Designing a nanobody against a MORN repeat protein

The target is a MORN repeat-containing protein from Burkholderiaceae: MKNGRHESNGTVEYYKDDKLHRDDGPAIIDNDGYKIWYKHGVIHRLNGPAVEGPEGDKAYYVNGKLHNENGPALINKFGKEEWHIEGIRYTEQEFNAKTKLASIKCFGSDTTKQRANQQTKSIDR

The binder starts as this nanobody: QLQLVESGGGLVQAGGSMRLSCAASRNVSSLPTGWHRQAPGKQRELVAKILVLRTNYADSVKGRFTISRDNTKNTVYLQMNSLKVEDTAVYYCAAYDSATAQTYWGQGTQVTVSS

Backbone model:
Amino acid sequence: MKNGRHESNGTVEYYKDDKLHRDDGPAIIDNDGYKIWYKHGVIHRLNGPAVEGPEGDKAYYVNGKLHNENGPALINKFGKEEWHIEGIRYTEQEFNAKTKLASIKCFGSDTTKQRANQQTKSIDR
Amino acid sequence: QLQLVESGGGLVQAGGSMRLSCAASRNVSSLPTGWHRQAPGKQRELVAKILVLRTNYADSVKGRFTISRDNTKNTVYLQMNSLKVEDTAVYYCAAYDSATAQTYWGQGTQVTVSS
């Protein structure tokens, strides 16, 4: 059963029970400067991009799905952006409308996700 | 379960270009996905792979081939430029699901490069 840090051909990988995994950093660090976060064999990171490339390329994943509620979930090295929430792709306009609705405060100045859910309208059309 | 269907192969003259497509039956944006090829009398070899934004190429195709992915279409592409007769092979799309330790393969598409 593969566990811990393994290095081959300048690539470092971290495993727990035969699955890519690391709690305190990227589970893959390659010799080209790519860093990839995994939890239990699944690409995942809550506080930043789960993929960081050496040329400013980034991808945000939560539980194996492209996901970023604060901006594009995927930015390639040429600056092309994609907006995804829970694995679903949106245009920039759809994303802004969806995340603006989620941030609408209910009952005065308070923010509540319950209110956003009650006001949810499909914007992927 | 994951199905992969290749298309775009055929006959091309040396020095020419061709693009292969691999349509996946579900989202593969988090899976290592790539192209392998098997020339007559040879073992199947990795040509190119992509994991999210990271790409890797066999030395024999670096600078000539480009792998890319369109997440809106669940499709992986192999752009092949400056083709040589030695690029003649059956090209297979593959994807690896680390959660199940399963590798999925397409049925292959023939690429023939004539001199």

The site spans several target strands and their loops. It offers aromatic and aliphatic side chains, including Y34, I36, V51, Y61 and L74, alongside charged ones such as D18, K19, D30 and D32. The nanobody meets it mainly through its three binding loops, CDR1, CDR2 and CDR3. Residues are numbered sequentially along each chain, not by an antibody scheme.

All structures and binding effects here are computed, not measured. Each candidate is built from and compared with the parent, the best design so far.

In CDR3, binder S98 hydrogen-bonds to the backbone of target G41. What does S98N do?

Result: Predicted affinity is about the same, and the parent stays. N98 gives up the G41 bond, but bonds to target Y38 and rests against target L20, apparently an even trade.

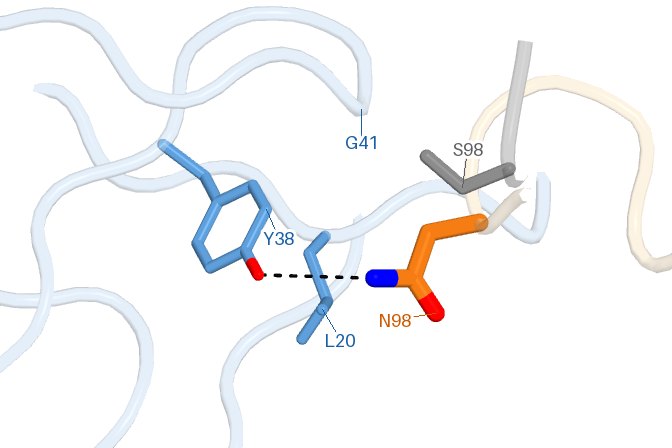
S98N near target L20, Y38 and G41, with the old side chain gray, the new one orange and target residues blue. Dashes in these pictures mark polar contacts in a single prediction; the text goes by what most predictions agree on, which may be fewer bonds.

Binder S30 in CDR1 lies against target I43, Y61 and G64 and bonds to the G64 backbone. In CDR2, L51 touches target I36, and V52 touches target V51 and Y61. How does S30R+L51M+V52I fare?

Result: The modelled interaction gets weaker, and the candidate is dropped. Its placement on the target is uncertain, so neither new contacts nor a single culprit can be named.

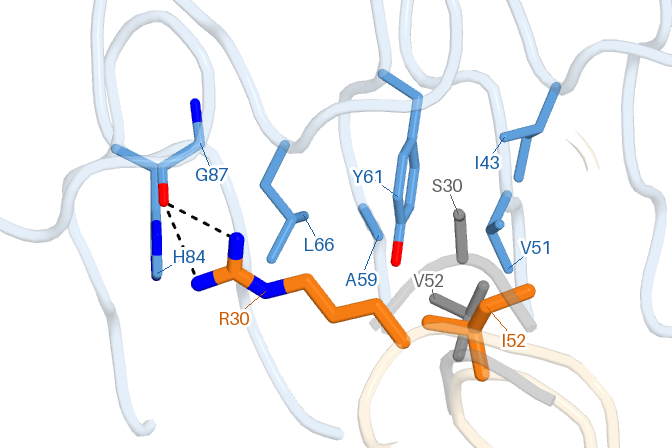
S30R and V52I among target residues including I43, V51 and Y61.

Binder S29 in CDR1 bonds through its backbone to target Y61. In CDR3, S98 bonds to target G41, and A99 grazes target K19. What follows from S29Y+S98Q+A99W?

Result: Predicted affinity falls, and no reliable bound arrangement emerges. Three small residues grow at once, so crowding is plausible, though it cannot be traced to one position.

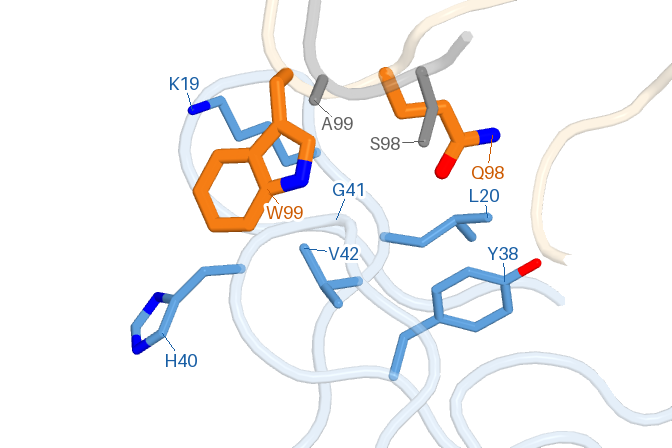
S98Q and A99W near target K19, L20, Y38 and G41.

Binder S29, L51 and A99 meet target Y61, I36 and K19 respectively, the last only lightly. What about S29N+L51P+A99Y?

Result: The combination is predicted to be harmful, and its contacts are unresolved. Proline restricts the backbone and could distort CDR2, but either of the other mutations might be responsible.

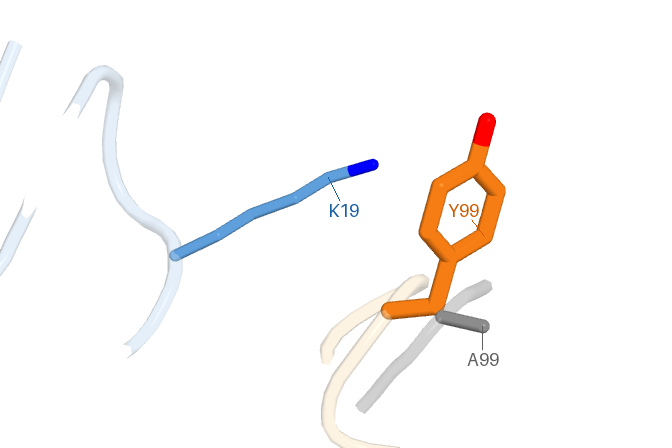
A99Y beside target K19, with the candidate laid onto the parent's pose.

S98G removes the binder side chain that bonds to the backbone of target G41. How does the interface respond?

Result: Predicted binding holds steady, and the parent is unchanged. G98 only brushes target K19 and G41, which suggests that the serine's hydrogen bond adds little. Such a bond often just replaces one with water.

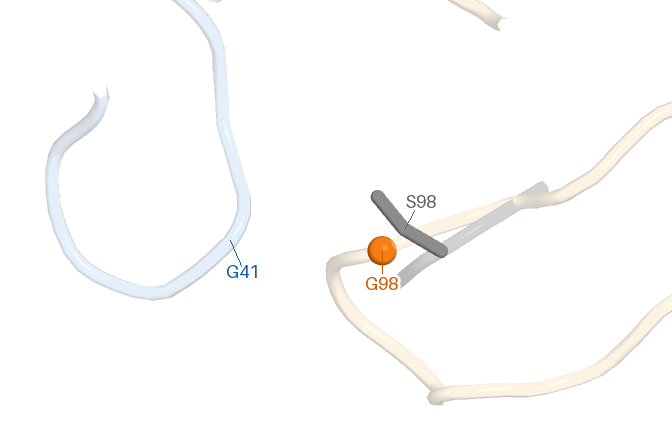
S98G next to target G41.

In CDR2, binder R54 forms a salt bridge with target D30 and leans on target Y34. What happens with R54Y?

Result: Predicted affinity decreases. The model cannot place the tyrosine with confidence, but a likely cause is that a neutral ring cannot replace the charge pairing with target D30.

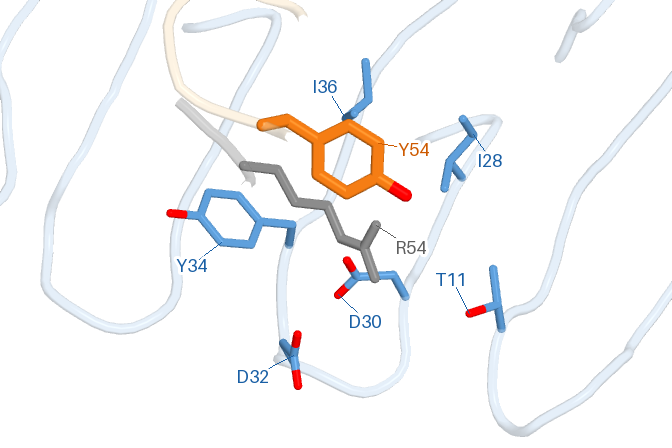
R54Y near target D30, D32, Y34 and I36.

Binder A101 in CDR3 has no consistent contact with the target. What does A101L do?

Result: Predicted affinity rises sharply, and this candidate becomes the parent. L101 reaches target D18, presumably because leucine is longer. That contact alone hardly explains so large a gain. In the new parent, however, binder R54 also pairs with target D32, and the backbone of binder A99 bonds to target K19 and G41, so the whole nanobody may sit more snugly.

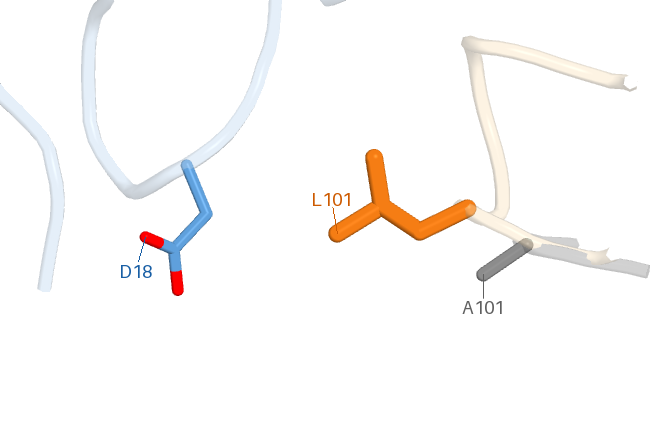
A101L beside target D18.

Binder R54 now bridges to target D30 and D32 while lying against D32 and Y34. How does R54N compare?

Result: Predicted binding is much weaker, with no dependable geometry to inspect. Asparagine can form hydrogen bonds, but it is short and uncharged, probably a poor match for the two aspartates.

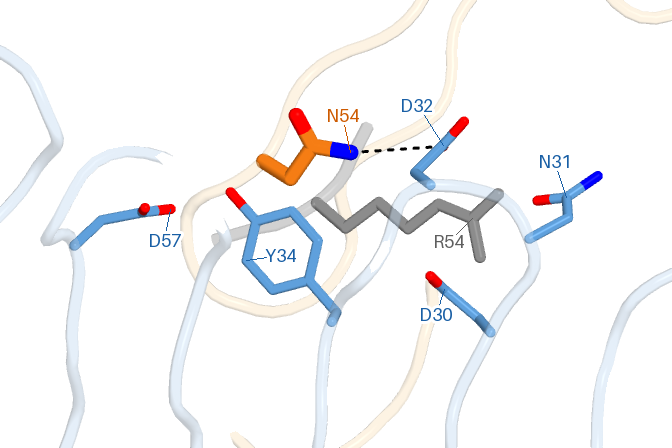
R54N near target D30, N31, D32 and Y34.

R54H puts an imidazole ring at the same binder position, facing target D30, D32 and Y34. What is the effect?

Result: Predicted affinity falls steeply, and the binding mode is unclear. Histidine is mostly uncharged at neutral pH, so it probably shares the shortcoming of tyrosine and asparagine here.

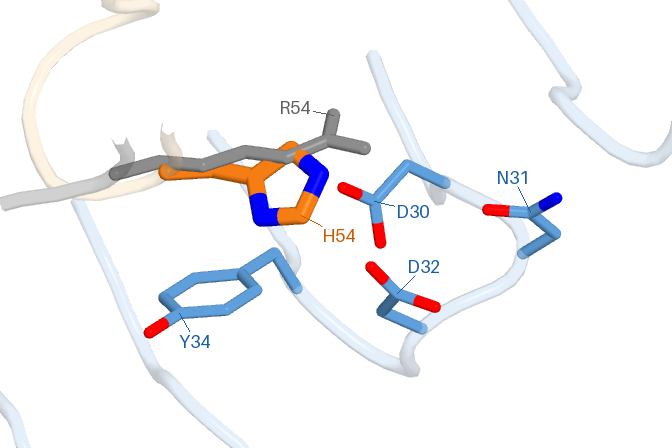
R54H near target D30, N31, D32 and Y34.

Binder V52 touches target V51 and Y61, while L53 sits among target D57, K58, L74 and N76. The backbone of binder A99 bonds to target K19 and G41. What comes of V52W+L53D+A99Q?

Result: The modelled interaction gets far weaker, and the new side chains cannot be located reliably. Tryptophan may be too large, and aspartate may be repelled by target D57, but this candidate does not separate the effects.

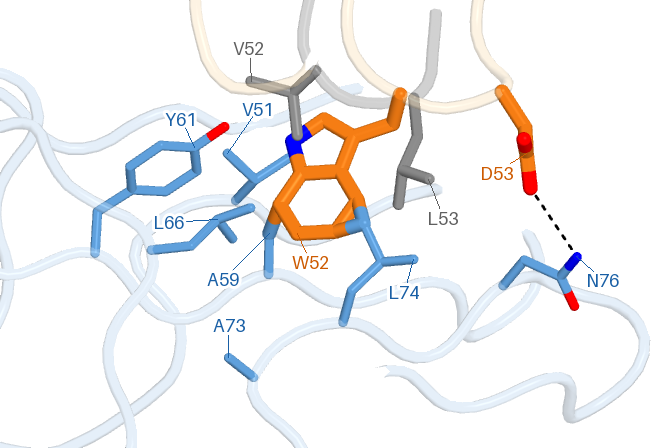
V52W and L53D among target V51, Y61, L74 and N76.

In the current parent, binder S98 still bonds to the backbone of target G41. How does S98H fare?

Result: The mutation is predicted to be harmless but brings no clear gain, so it is not kept. H98 lies against target L20, Y38 and G41, suggesting room for a flat, polar side chain.

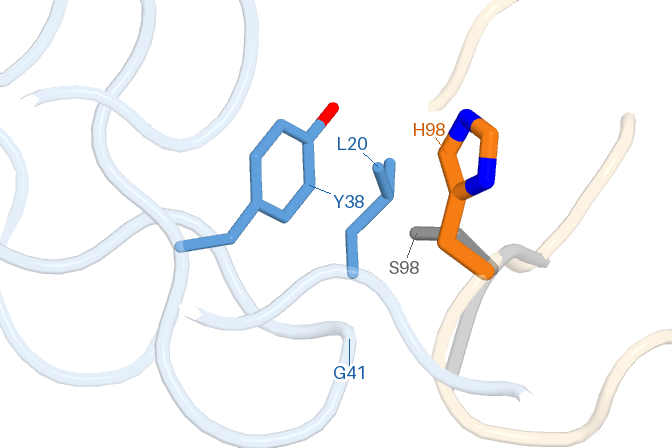
S98H beside target L20, Y38 and G41.

And what if S98I replaces that same serine, with its bond to target G41?

Result: Predicted affinity decreases greatly, leaving no trustworthy picture of the complex. Losing the hydrogen bond is an unlikely cause, since asparagine, glycine and histidine all do without it. Isoleucine is nonpolar and branches right next to the backbone, which may not suit this loop.

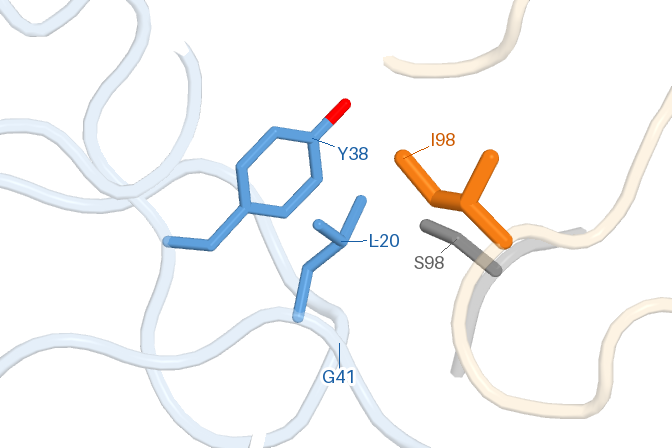
S98I near target L20, Y38 and G41, with the candidate laid onto the parent's pose.

Binder S29 and S98 form hydrogen bonds with target Y61 and G41, and binder L51 rests on target I36. What does S29M+L51Y+S98L do?

Result: Predicted binding is far weaker, and the model settles on no clear arrangement. Every mutation adds bulk, so a poor fit is plausible at any of these positions.

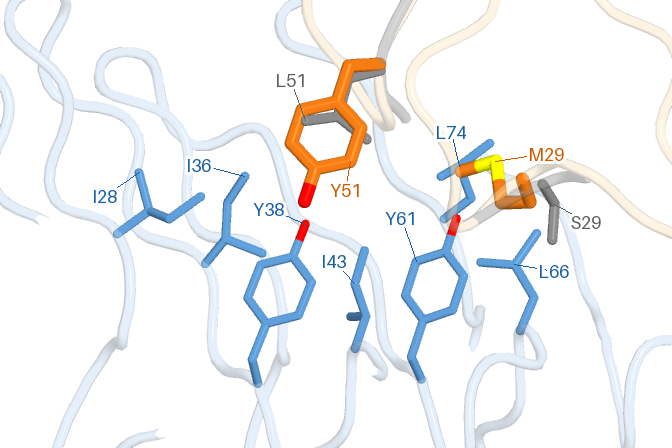
S29M and L51Y near target I36, Y38 and Y61, with the candidate laid onto the parent's pose.

Binder N27 in CDR1 skims target G87, S29 bonds to target Y61, and R54 pairs with target D30 and D32. What happens with N27Y+S29W+R54Y?

Result: There is a large fall in predicted affinity, with contacts too uncertain to describe. R54Y is already unfavorable alone in the starting design, so the lost charge probably contributes. The share of the CDR1 mutations is unknown.

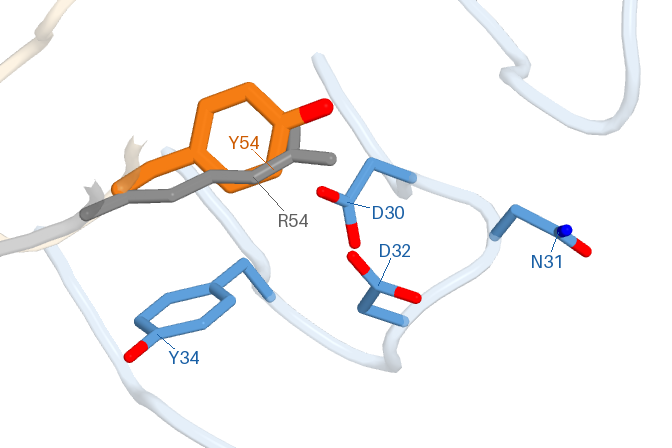
R54Y beside target D30, N31, D32 and Y34.

Binder S29 makes its bond to target Y61 through the backbone. What does S29Y do on its own?

Result: It is predicted to be very harmful. No firm structure shows why, but the ring may crowd the interface or reshape CDR1. A residue that interacts through its backbone can still have limits on its side chain.

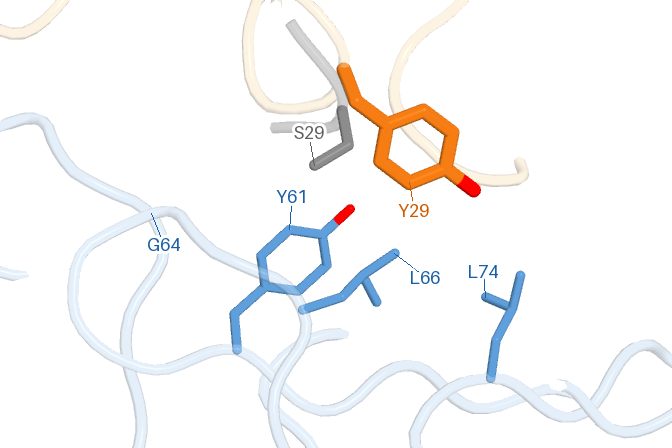
S29Y near target Y61, G64, L66 and L74.

Binder R54 still contacts target D30, D32 and Y34. How does R54K compare with the parent?

Result: Predicted affinity increases, and R54K joins A101L in the new parent. K54 keeps both salt bridges and lies against target D30, D32 and Y34. Elsewhere, binder N71 gains a hydrogen bond to target E82, while L101 loses touch with target D18. Positive charge seems to be the requirement at position 54, and the slimmer lysine may fit more easily than arginine.

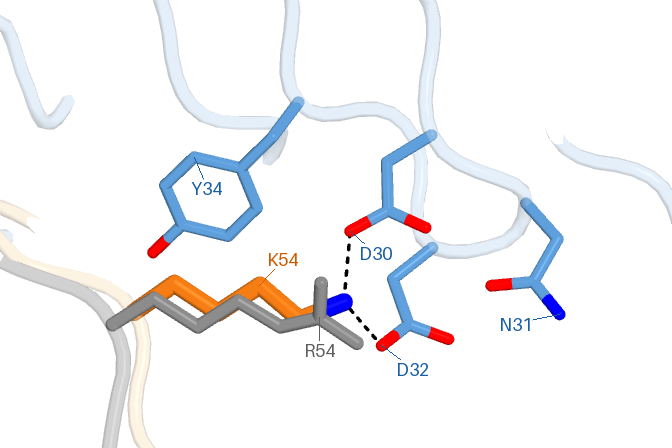
R54K near target D30, N31, D32 and Y34.

Binder L53 touches target D57, K58, L74 and N76. N56, also in CDR2, just reaches target D32, and S98 bonds to target G41. What follows from L53F+N56D+S98G?

Result: The modelled interaction gets stronger, and all three mutations pass into the parent. F53 keeps the leucine's partners and adds target Y34, V51, A59 and I75. Binder D56 makes no lasting contact, and G98 only grazes target K19, H40 and G41. Binder L101 regains target D18 and adds K19, while the bonds from binder N71 to target E82 and from binder A99 to target G41 disappear. The broader packing of the phenylalanine ring is a plausible source of the gain, but no candidate tests it alone.

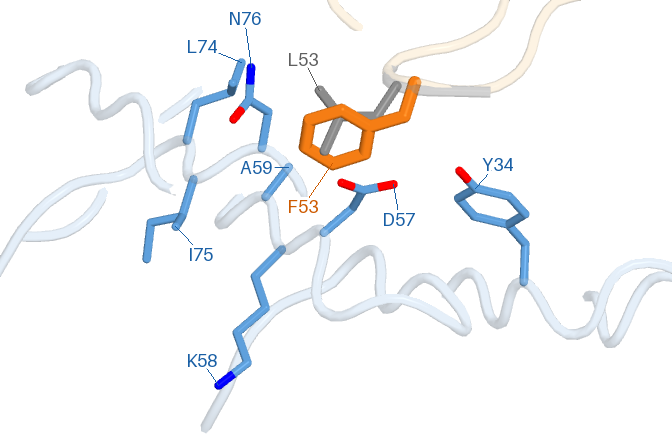
L53F among target Y34, D57, K58, A59, L74, I75 and N76.

Binder S30 lies against target I43, Y61 and G64 and bonds to the G64 backbone. What does S30G do?

Result: Predicted binding is much weaker, so the parent stays. G30 retains only a faint contact with target Y61, and binder L101 loses target K19. The serine's packing and hydrogen bond probably help hold CDR1 in place, and glycine may also loosen the loop. The same exchange has little effect at position 98, so similar-looking hydrogen bonds need not matter equally.

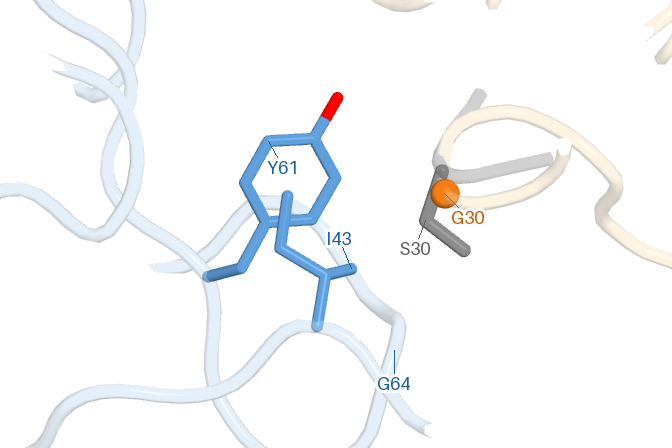
S30G beside target I43, Y61 and G64.

The best design carries L53F+R54K+N56D+S98G+A101L. Its predicted binding is far stronger than that of the starting nanobody, and its interface is modelled with confidence.

Its sequence is: QLQLVESGGGLVQAGGSMRLSCAASRNVSSLPTGWHRQAPGKQRELVAKILVFKTDYADSVKGRFTISRDNTKNTVYLQMNSLKVEDTAVYYCAAYDGATLQTYWGQGTQVTVSS

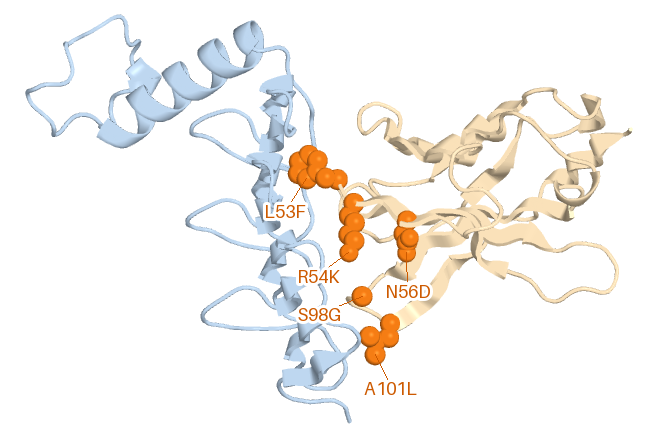
The final complex, with the target pale blue, the binder pale orange and the side chains that differ from the start as orange spheres.

Against this target, the predictions favor a CDR2 with a hydrophobic stretch followed by a positive charge. Binder L51 covers target I36, V52 meets target V51 and Y61, and F53 spreads across the strands around target A59 and L74, though the ring's benefit is seen only alongside other mutations. Position 54 needs a cation facing target D30 and D32, with lysine preferred to arginine.

In CDR1, the predictions favor serine at 29 and 30, near target Y61 and G64, and binder N27 adds a bond to the backbone of target G87 in the final model. In CDR3, they favor leucine over alanine at 101, against target D18 and K19, while the backbone of binder A99 bonds to K19. Position 98 accepts serine, glycine, asparagine or histidine.

The changes predicted to be worth avoiding are a neutral residue at 54, tyrosine at 29, glycine at 30 and isoleucine at 98. Enlarging several small contact residues at once also fares poorly in these models.